Engineer: The target is a bacterial MerR family transcriptional regulator.

Target sequence: MQNTHLIPIPSLCTHYQVEMSFFTGLNEYGLIEFISVEKTYCIHQDKIADVEKMIRLHQDLQLNYEGIDAVFNLLEKIDDLKSELITAQNKLKRFEDG

Starting binder sequence: QSRAALKKLIAILKIIVATLTEIIRQIKETKAGVEALIAAGGGGQDDKKELLAQLTARQKKIEDLLSDAQKLLAATQIELS

Structure prediction before any mutation:
């Protein structure tokens, strides 16, 4: 039995030293989804890893939202394609062995 | 975007372009392996043909993504210059 965990945006602001306006901008650009709980905006715990990547792109590379959107989506697609290629290579190996 | 940020973005985009180019090479090698098994005959021909079709569709998607990454790299290099 697994409960969904929601993380308040103010907690992320404190932890990552990022202003609320950064998260508001990500939401307005469509990069994250806010969930309203008792008058507090939250994000889903499962999305924290994605948010951390976006924060790093902003802080380390000083990318604006357009840059974050472009690079984050390219990296996610590359990860998906790498997984698919590994799966295909494993299938080929099994055909060769069988 | 600062000049330092543009340089970092260019470096990352070059790695992305190189990675996508290598993935395309590996897909072509994998496709050649599947084609050889189909030509050799044996069991599982429908599964092998399906894998070949999937690899072909994936190759097209990766080539499109490479084009997108190359365009972004070129635009970023122009902005830095």
């Amino acid at each position: 039995m697994q409960n969904t965990h929601l993380i308040p945006i103010p907690s992320l602001c404190t932890h990552y030293q990022v202003e609320m306006s950064f998260f508001t901008g990500l939401n307005e650009y469509g990069l994250i989804e806010f969930i309203s709980v008792e008058k507090t905006y939250c994000i889903h715990q499962d999305k924290i890893a994605d948010v951390e990547k976006m924060i790093r792109l902003h802080q380390d590379l000083q990318l604006n939202y357009e840059g974050i959107d472009a690079v984050f989506n390219l990296l996610e697609k590359i990860d998906d394609l790498k997984s698919e290629l590994i799966t295909a290579q494993n299938k080929l190996k099994r055909f060769e062995d069988g | 975007q600062s000049r330092a940020a543009l340089k970092k973005l260019i470096a990352i985009l070059k790695i992305i372009v190189a990675t996508l180019t290598e993935i395309i090479r590996q897909i072509k090698e994998t496709k050649a392996g599947v084609e050889a098994l189909i030509a050799a005959g044996g069991g599982g021909q429908d599964d092998k043909k399906e894998l070949l079709a999937q690899l072909t569709a994936r190759q097209k998607k990766i080539e499109d993504l490479l084009s997108d990454a190359q365009k972004l790299l070129a635009a970023t290099q122009i902005e830095l210059s």

Analyst: All the structures and binding outcomes here are computed predictions, with no measurement behind them.

Engineer: The first trial is Q26E, in the binder's first helix. How does it fare?

Analyst: It scores about level with the starting design, which remains the parent sequence, meaning the best so far. Binder Q26 lies against target L85 and hydrogen bonds to target Q89. The similarly shaped glutamate keeps the packing but loses the bond, and binder T30 loses contact with target L92. That suggests the bond is dispensable here.

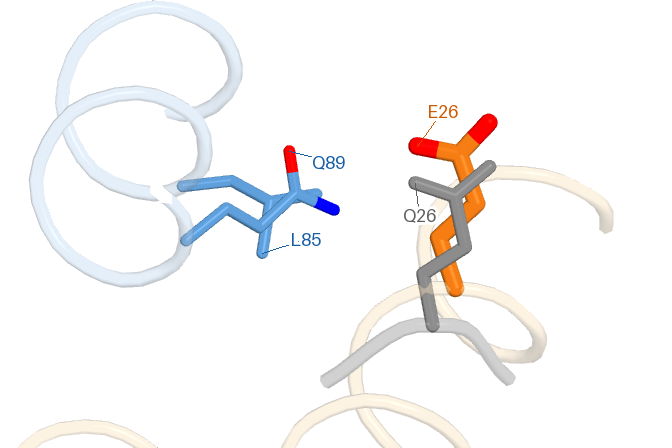
Binder substitution Q26E beside target L85 and Q89, with the old side chain gray, the new one orange and target residues blue. Here and below, any dashes link polar atoms that lie close in one sampled model; the text counts only contacts that most of the models share.

Engineer: What about L37D in the first helix, with K48A and L55M in the second?

Analyst: That scores far below the parent sequence. Binder L37 and K48 both meet target F95, with L37 also reaching target E96, while binder L55 rests on target A88. The variant has no reliable placement on the target. Putting a charge beside the phenylalanine ring while removing lysine's long chain could spoil that patch, but the substitutions cannot be judged separately.

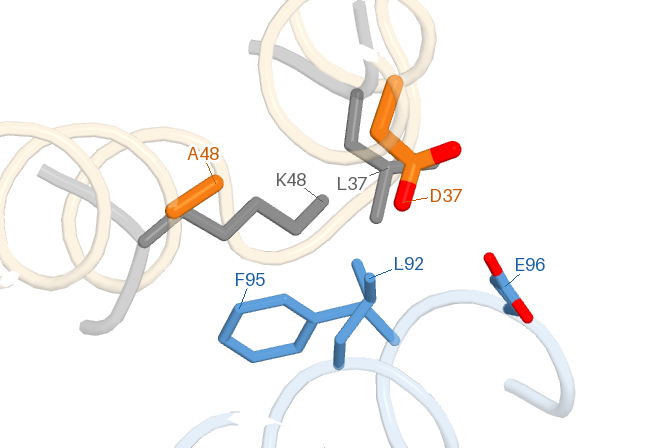
Binder substitutions L37D and K48A with target L92, F95 and E96.

Engineer: Next come A5T in the first helix, and D47I and L65I in the second.

Analyst: These also score far below the parent sequence. Before the change, binder A5 touches target Q62, binder D47 meets target F95, and binder L65 lies against target L74 and K77. All the new side chains branch close to the backbone, which can be awkward in a helix, but the modelled complex is too uncertain to reveal a cause.

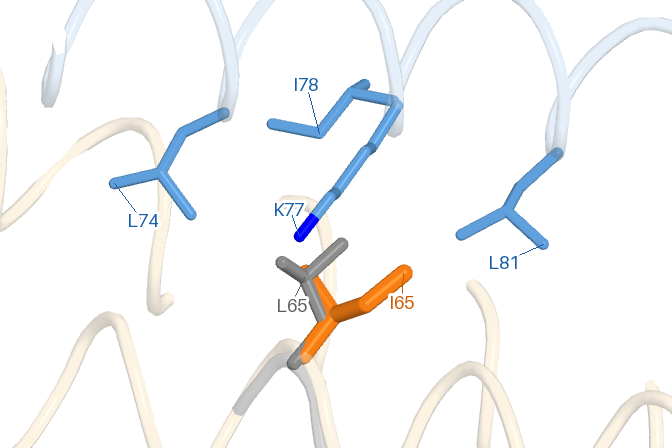
Binder substitution L65I with target L74, K77, I78 and L81.

Engineer: And I12L alone, in the first helix?

Analyst: It scores far above the parent sequence and takes its place. Binder I12 packs against target L61, whereas the leucine only grazes target L61 and V71, so its own contacts do not explain the gain. Nearby, binder Q1 gains a hydrogen bond to the backbone of target L61 and contact with target Q62, and the backbone of binder S2 bonds to that same glutamine. Moving the side chain's branch outward may let this end of the binder settle.

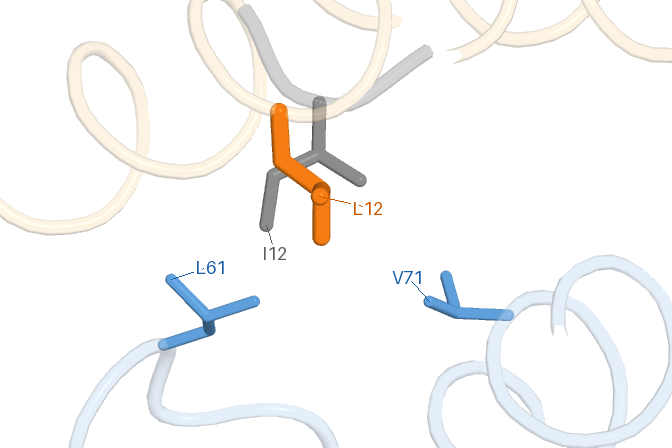
Binder substitution I12L with target L61 and V71.

Engineer: With L12 carried forward, what do Q1I, T19F and L55F do?

Analyst: The variant scores far below the parent sequence, and its position on the target is unresolved. Isoleucine lacks the polar amide of binder Q1, which sits by target L61 and Q62. Binder T19, in the first helix, only brushes target I78 and K82, and binder L55 faces target A88. Large rings might crowd those sites, though no single substitution can be blamed.

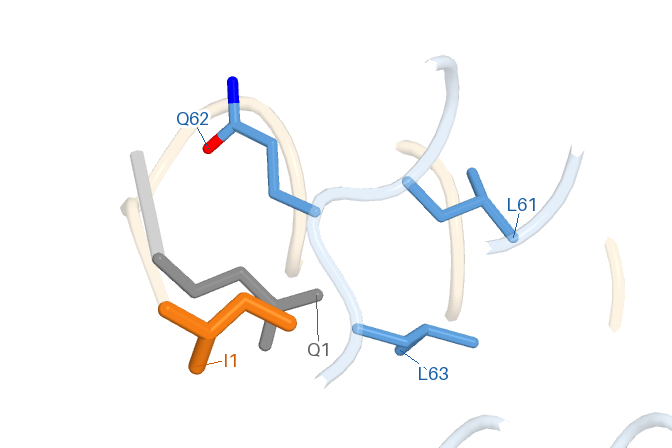
Binder substitution Q1I with target L61, Q62 and L63.

Engineer: How does R58H, in the second helix, compare?

Analyst: It scores about the same, so the parent sequence stays. Binder R58 lies along target L81 and E84 and forms a salt bridge with the glutamate. Histidine still touches target E84 and hydrogen bonds to it, while binder K61 picks up target L81. Binder I27 also gains target L85 as binder T30 loses target L92. A hydrogen bond seems able to stand in for the charge pair.

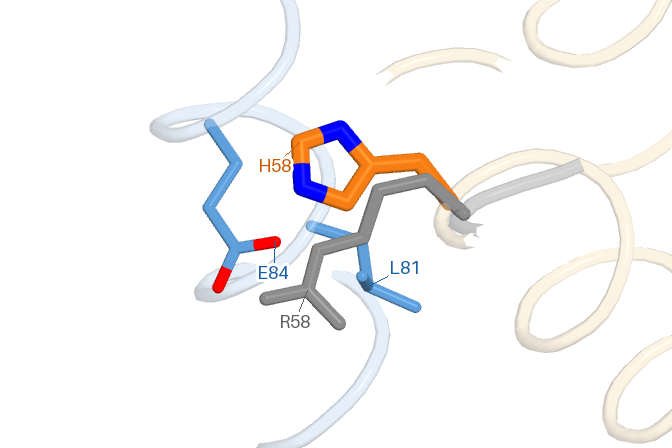
Binder substitution R58H with target L81 and E84.

Engineer: What happens with I23D, in the first helix?

Analyst: It scores far below the parent sequence. Binder I23 lightly touches target I78, K82 and L85, and aspartate keeps only faint contact with the latter two. Some packing appears elsewhere, but binder Q26 comes off target L85 and binder Q1 loses its bond to target L61. The likely cost is a charge on a greasy stretch of helix, with no salt bridge to target K82 to compensate.

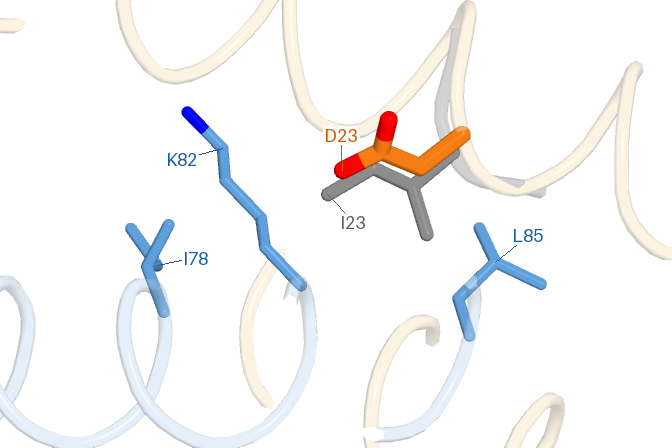
Binder substitution I23D with target I78, K82 and L85.

Engineer: Then T19Q, D47Y and R58Y together?

Analyst: Together they score far below the parent sequence. Binder Q19 loses threonine's light touch on the target, and binder Y47 meets target F95 as aspartate does. Binder Y58 stays against target E84 but gives up the salt bridge and target L81. Despite new contacts along the first helix, binder Q1 and S2 lose bonds to target L61 and Q62. Unlike histidine, tyrosine makes no hydrogen bond to target E84, which may contribute.

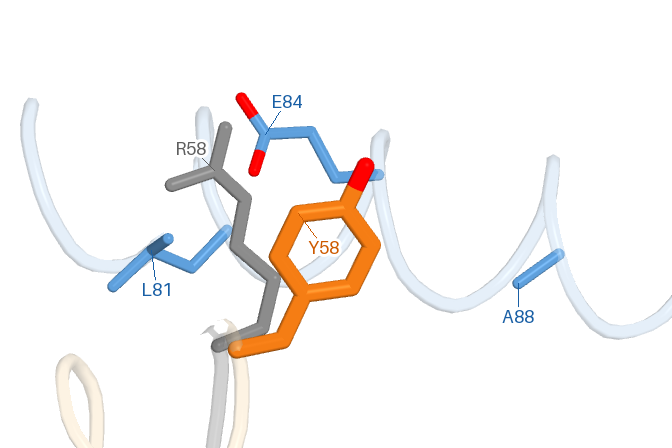
Binder substitution R58Y with target L81, E84 and A88.

Engineer: What about L9Q, E22D and E35R, all in the first helix?

Analyst: This trial scores below the parent sequence. Binder L9 skims target L61, L63 and V71, while glutamine rests on L61 alone. Binder positions 22 and 35 have no consistent target contact before or after. A polar amide may suit that hydrophobic cluster poorly, although the other substitutions could affect the helix itself.

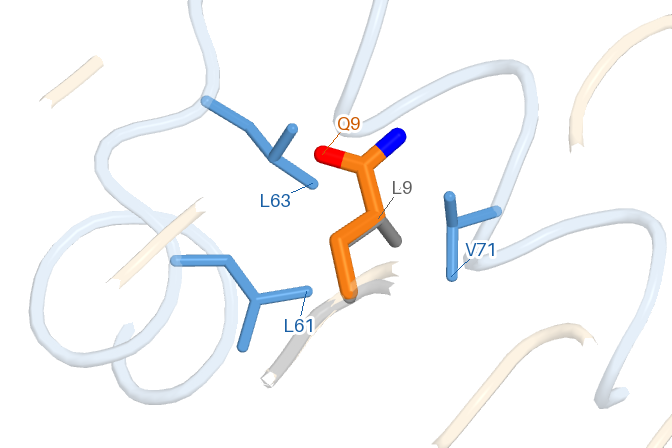
Binder substitution L9Q with target L61, L63 and V71.

Engineer: And A5I by itself?

Analyst: That one scores far below the parent sequence. Alanine and isoleucine both contact target L61 and Q62, but with isoleucine, binder Q1 and S2 lose the interactions that arrive with I12L. The bulkier side chain probably keeps the binder's tip from lying close to the target.

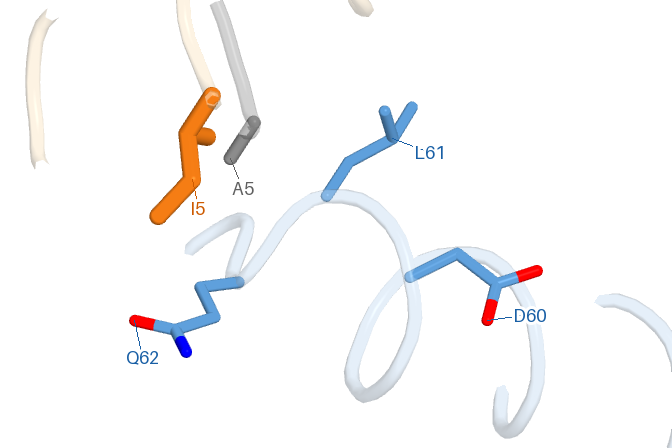
Binder substitution A5I with target D60, L61 and Q62.

Engineer: Where does T30S, in the first helix, land?

Analyst: It scores far below the parent sequence. Binder T30 sits against target L92, whereas serine, a methyl group smaller, only grazes target Q89 and L92. Binder V34 and L51 gain contact with that leucine, and the distant binder Q1 loses its bond to target L61. The methyl may supply useful packing, though the contacts only partly explain so large a drop.

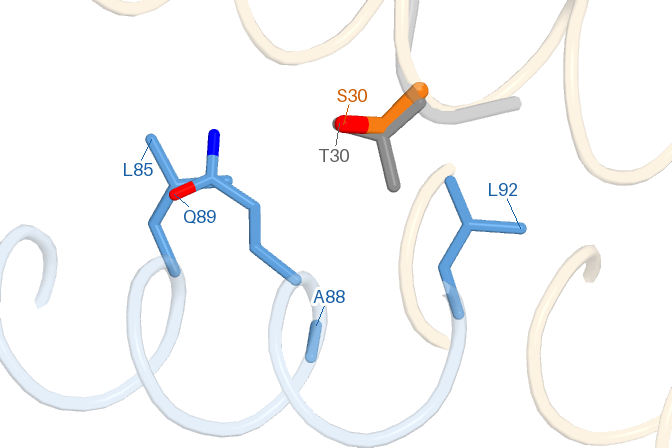
Binder substitution T30S with target L85, A88, Q89 and L92.

Engineer: How do Q1S, E50K and R58K fare?

Analyst: They score below the parent sequence. Binder K58 keeps the salt bridge to target E84 but not the contact with target L81, and binder position 50, in the second helix, has no stable contact either way. Binder S1 loses the bond to target L61 and hardly reaches target Q62, to which binder S2 no longer bonds. The loosened tip is a plausible cause, but it is not isolated.

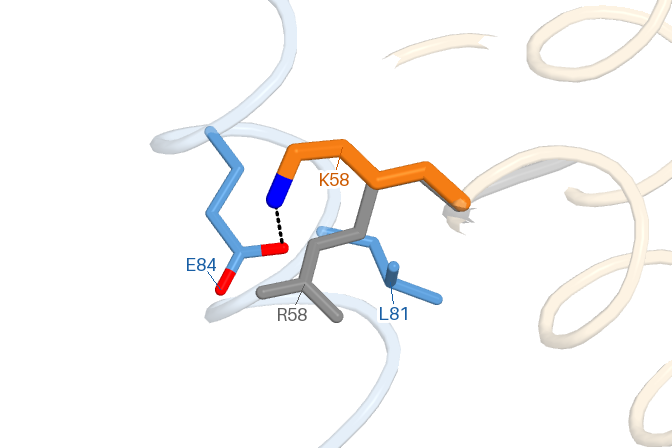
Binder substitution R58K with target L81 and E84.

Engineer: Now L9V, L37D and K48H.

Analyst: The combination scores far below the parent sequence and yields no trustworthy bound arrangement. Valine shortens binder L9 beside target L61, L63 and V71. Binder L37 covers target L92, F95 and E96, and binder K48 also leans on that phenylalanine. Both trials containing L37D fare badly, which points to the charge, but both also replace K48.

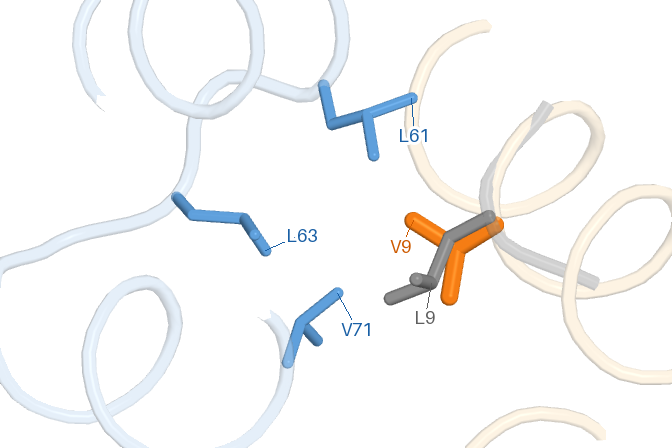
Binder substitution L9V, laid onto the parent sequence's pose, with target L61, L63 and V71.

Engineer: What do Q26Y, D47W and L65I give?

Analyst: A variant that scores far below the parent sequence. They replace binder Q26 at target L85 and Q89, binder D47 at target F95, and binder L65 at target K77. The large aromatic groups may be hard to accommodate, but the predicted placement is too doubtful to show new contacts.

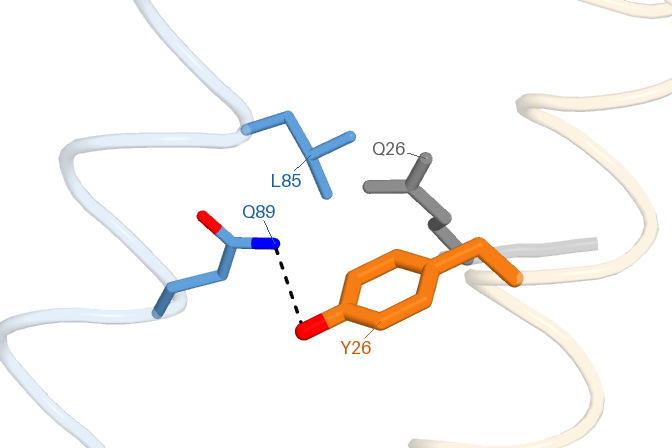
Binder substitution Q26Y with target L85 and Q89.

Engineer: And G44M in the loop between the helices, with L65T and L72F in the second helix?

Analyst: This scores above the parent sequence, and all three are carried forward. Binder G44 has no lasting contact, whereas methionine reaches target F95. Binder F72 packs against target A70 and V71, where leucine only brushes V71. Binder T65 touches target L74 and K77 lightly, in place of leucine's firmer contact with K77, and binder A69 gains target L74. Added hydrophobic coverage could explain the gain, which belongs to the set.

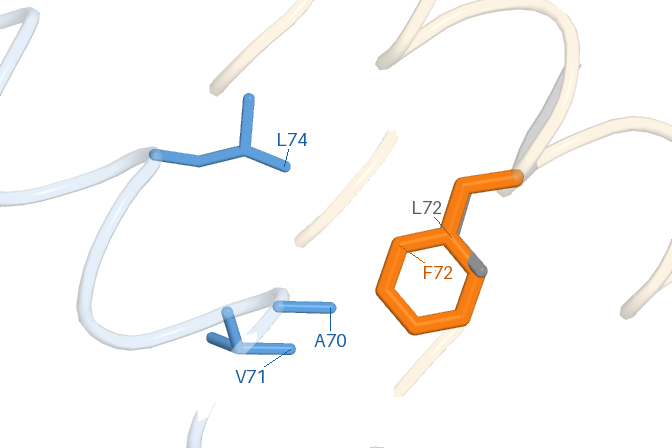
Binder substitution L72F with target A70, V71 and L74.

Engineer: From there, what about Q1L, T19D and L51I?

Analyst: They score far below the new parent sequence. Binder D19 gains a salt bridge to target K82, but binder L1 loses the hydrogen bond to target L61. In the second helix, binder I51 keeps target K91 and F95 while losing A88, and binder T30 parts from target L92. These losses apparently outweigh any benefit from the salt bridge or new packing elsewhere.

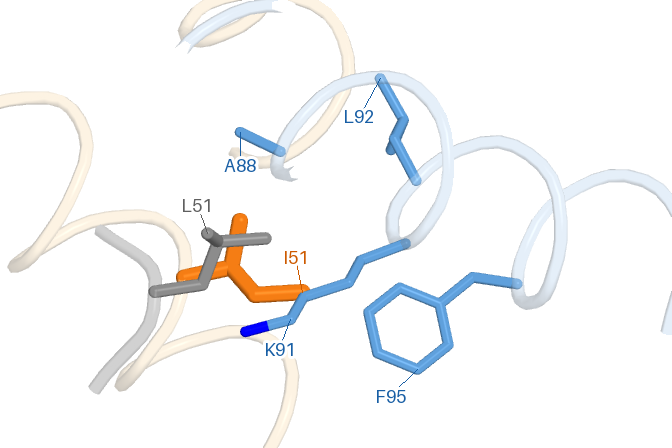
Binder substitution L51I with target A88, K91, L92 and F95.

Engineer: What does the reversal F72L do alone?

Analyst: It scores on a par with the parent sequence, which keeps F72. Leucine only skims target A70, V71 and L74, in place of the ring's closer packing on the first two. Binder T65 gains contact with target K77, and binder R58 loses target L81. So the ring seems unnecessary for the earlier gain, pointing to G44M, L65T or both.

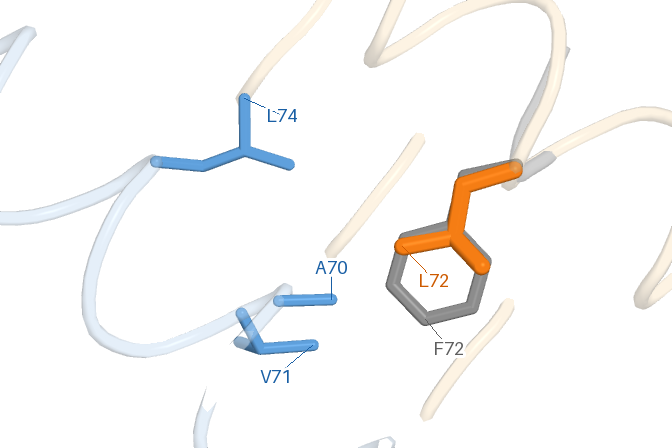
Binder substitution F72L with target A70, V71 and L74.

Engineer: And F72L combined with D47N and I62A, all in the second helix?

Analyst: That scores above the parent sequence and replaces it. Binder N47 still meets target F95, binder A62 still meets target L81, and binder L72 again makes only light contact. Binder I23 now packs against target L81 and K82, and binder T30 gains target Q89, while binder R58 leaves target L81. Since F72L alone changes little, D47N, I62A or both probably matter. A neutral amide may suit the aromatic ring, and alanine may let the helices sit closer.

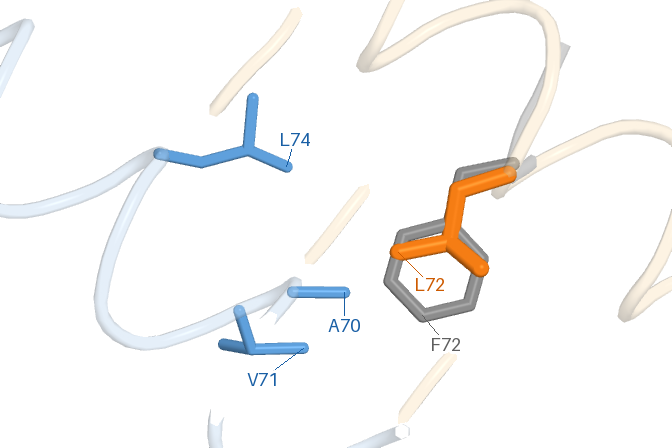
Binder substitution F72L, from the combined trial, with target A70, V71 and L74.

Engineer: Which design is best overall?

Analyst: This last one, which scores far above the start and has a confidently predicted interface. It carries I12L, G44M, D47N, I62A and L65T.

Final binder sequence: QSRAALKKLIALLKIIVATLTEIIRQIKETKAGVEALIAAGGGMQDNKKELLAQLTARQKKAEDTLSDAQKLLAATQIELS

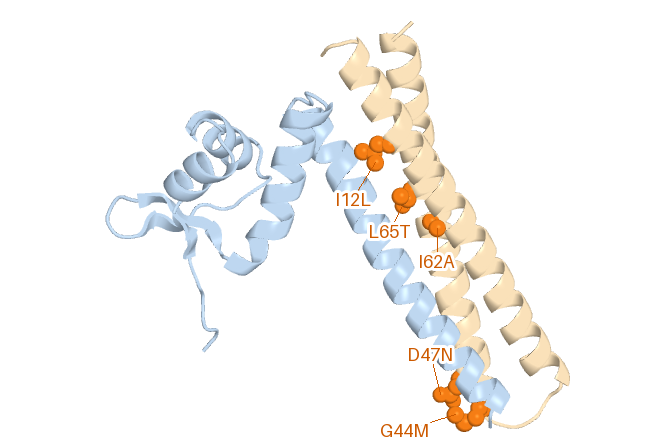
The whole final complex, with the target pale blue, the binder pale orange and side chains that differ from the start as orange spheres.

Engineer: So what does this target want from a binder?

Analyst: The predictions favor two helices covering a long, mostly hydrophobic face. In the middle, binder I16, L20 and I23 cover target L75, I78, L81 and K82, binder L51 and L55 meet target A88, and binder T30 meets target L92. Target F95 is surrounded by binder L37, M44, N47, K48 and L51. Many of these positions change only in groups or not at all, so their individual needs are less certain.

Around target L61 and Q62, the predictions favor leucine at binder position 12, a small alanine at 5, and hydrogen bonds from binder Q1 and S2. Opposite target E84, they accept arginine or histidine as a polar partner at binder position 58. Smaller side chains fit at binder positions 62 and 65, and 72 needs no ring.

On the binder, they most clearly disfavor aspartate at 23, isoleucine at 5 and serine at 30. More tentatively, they argue against aspartate at 37, replacing Q1, and adding several large aromatic side chains at once.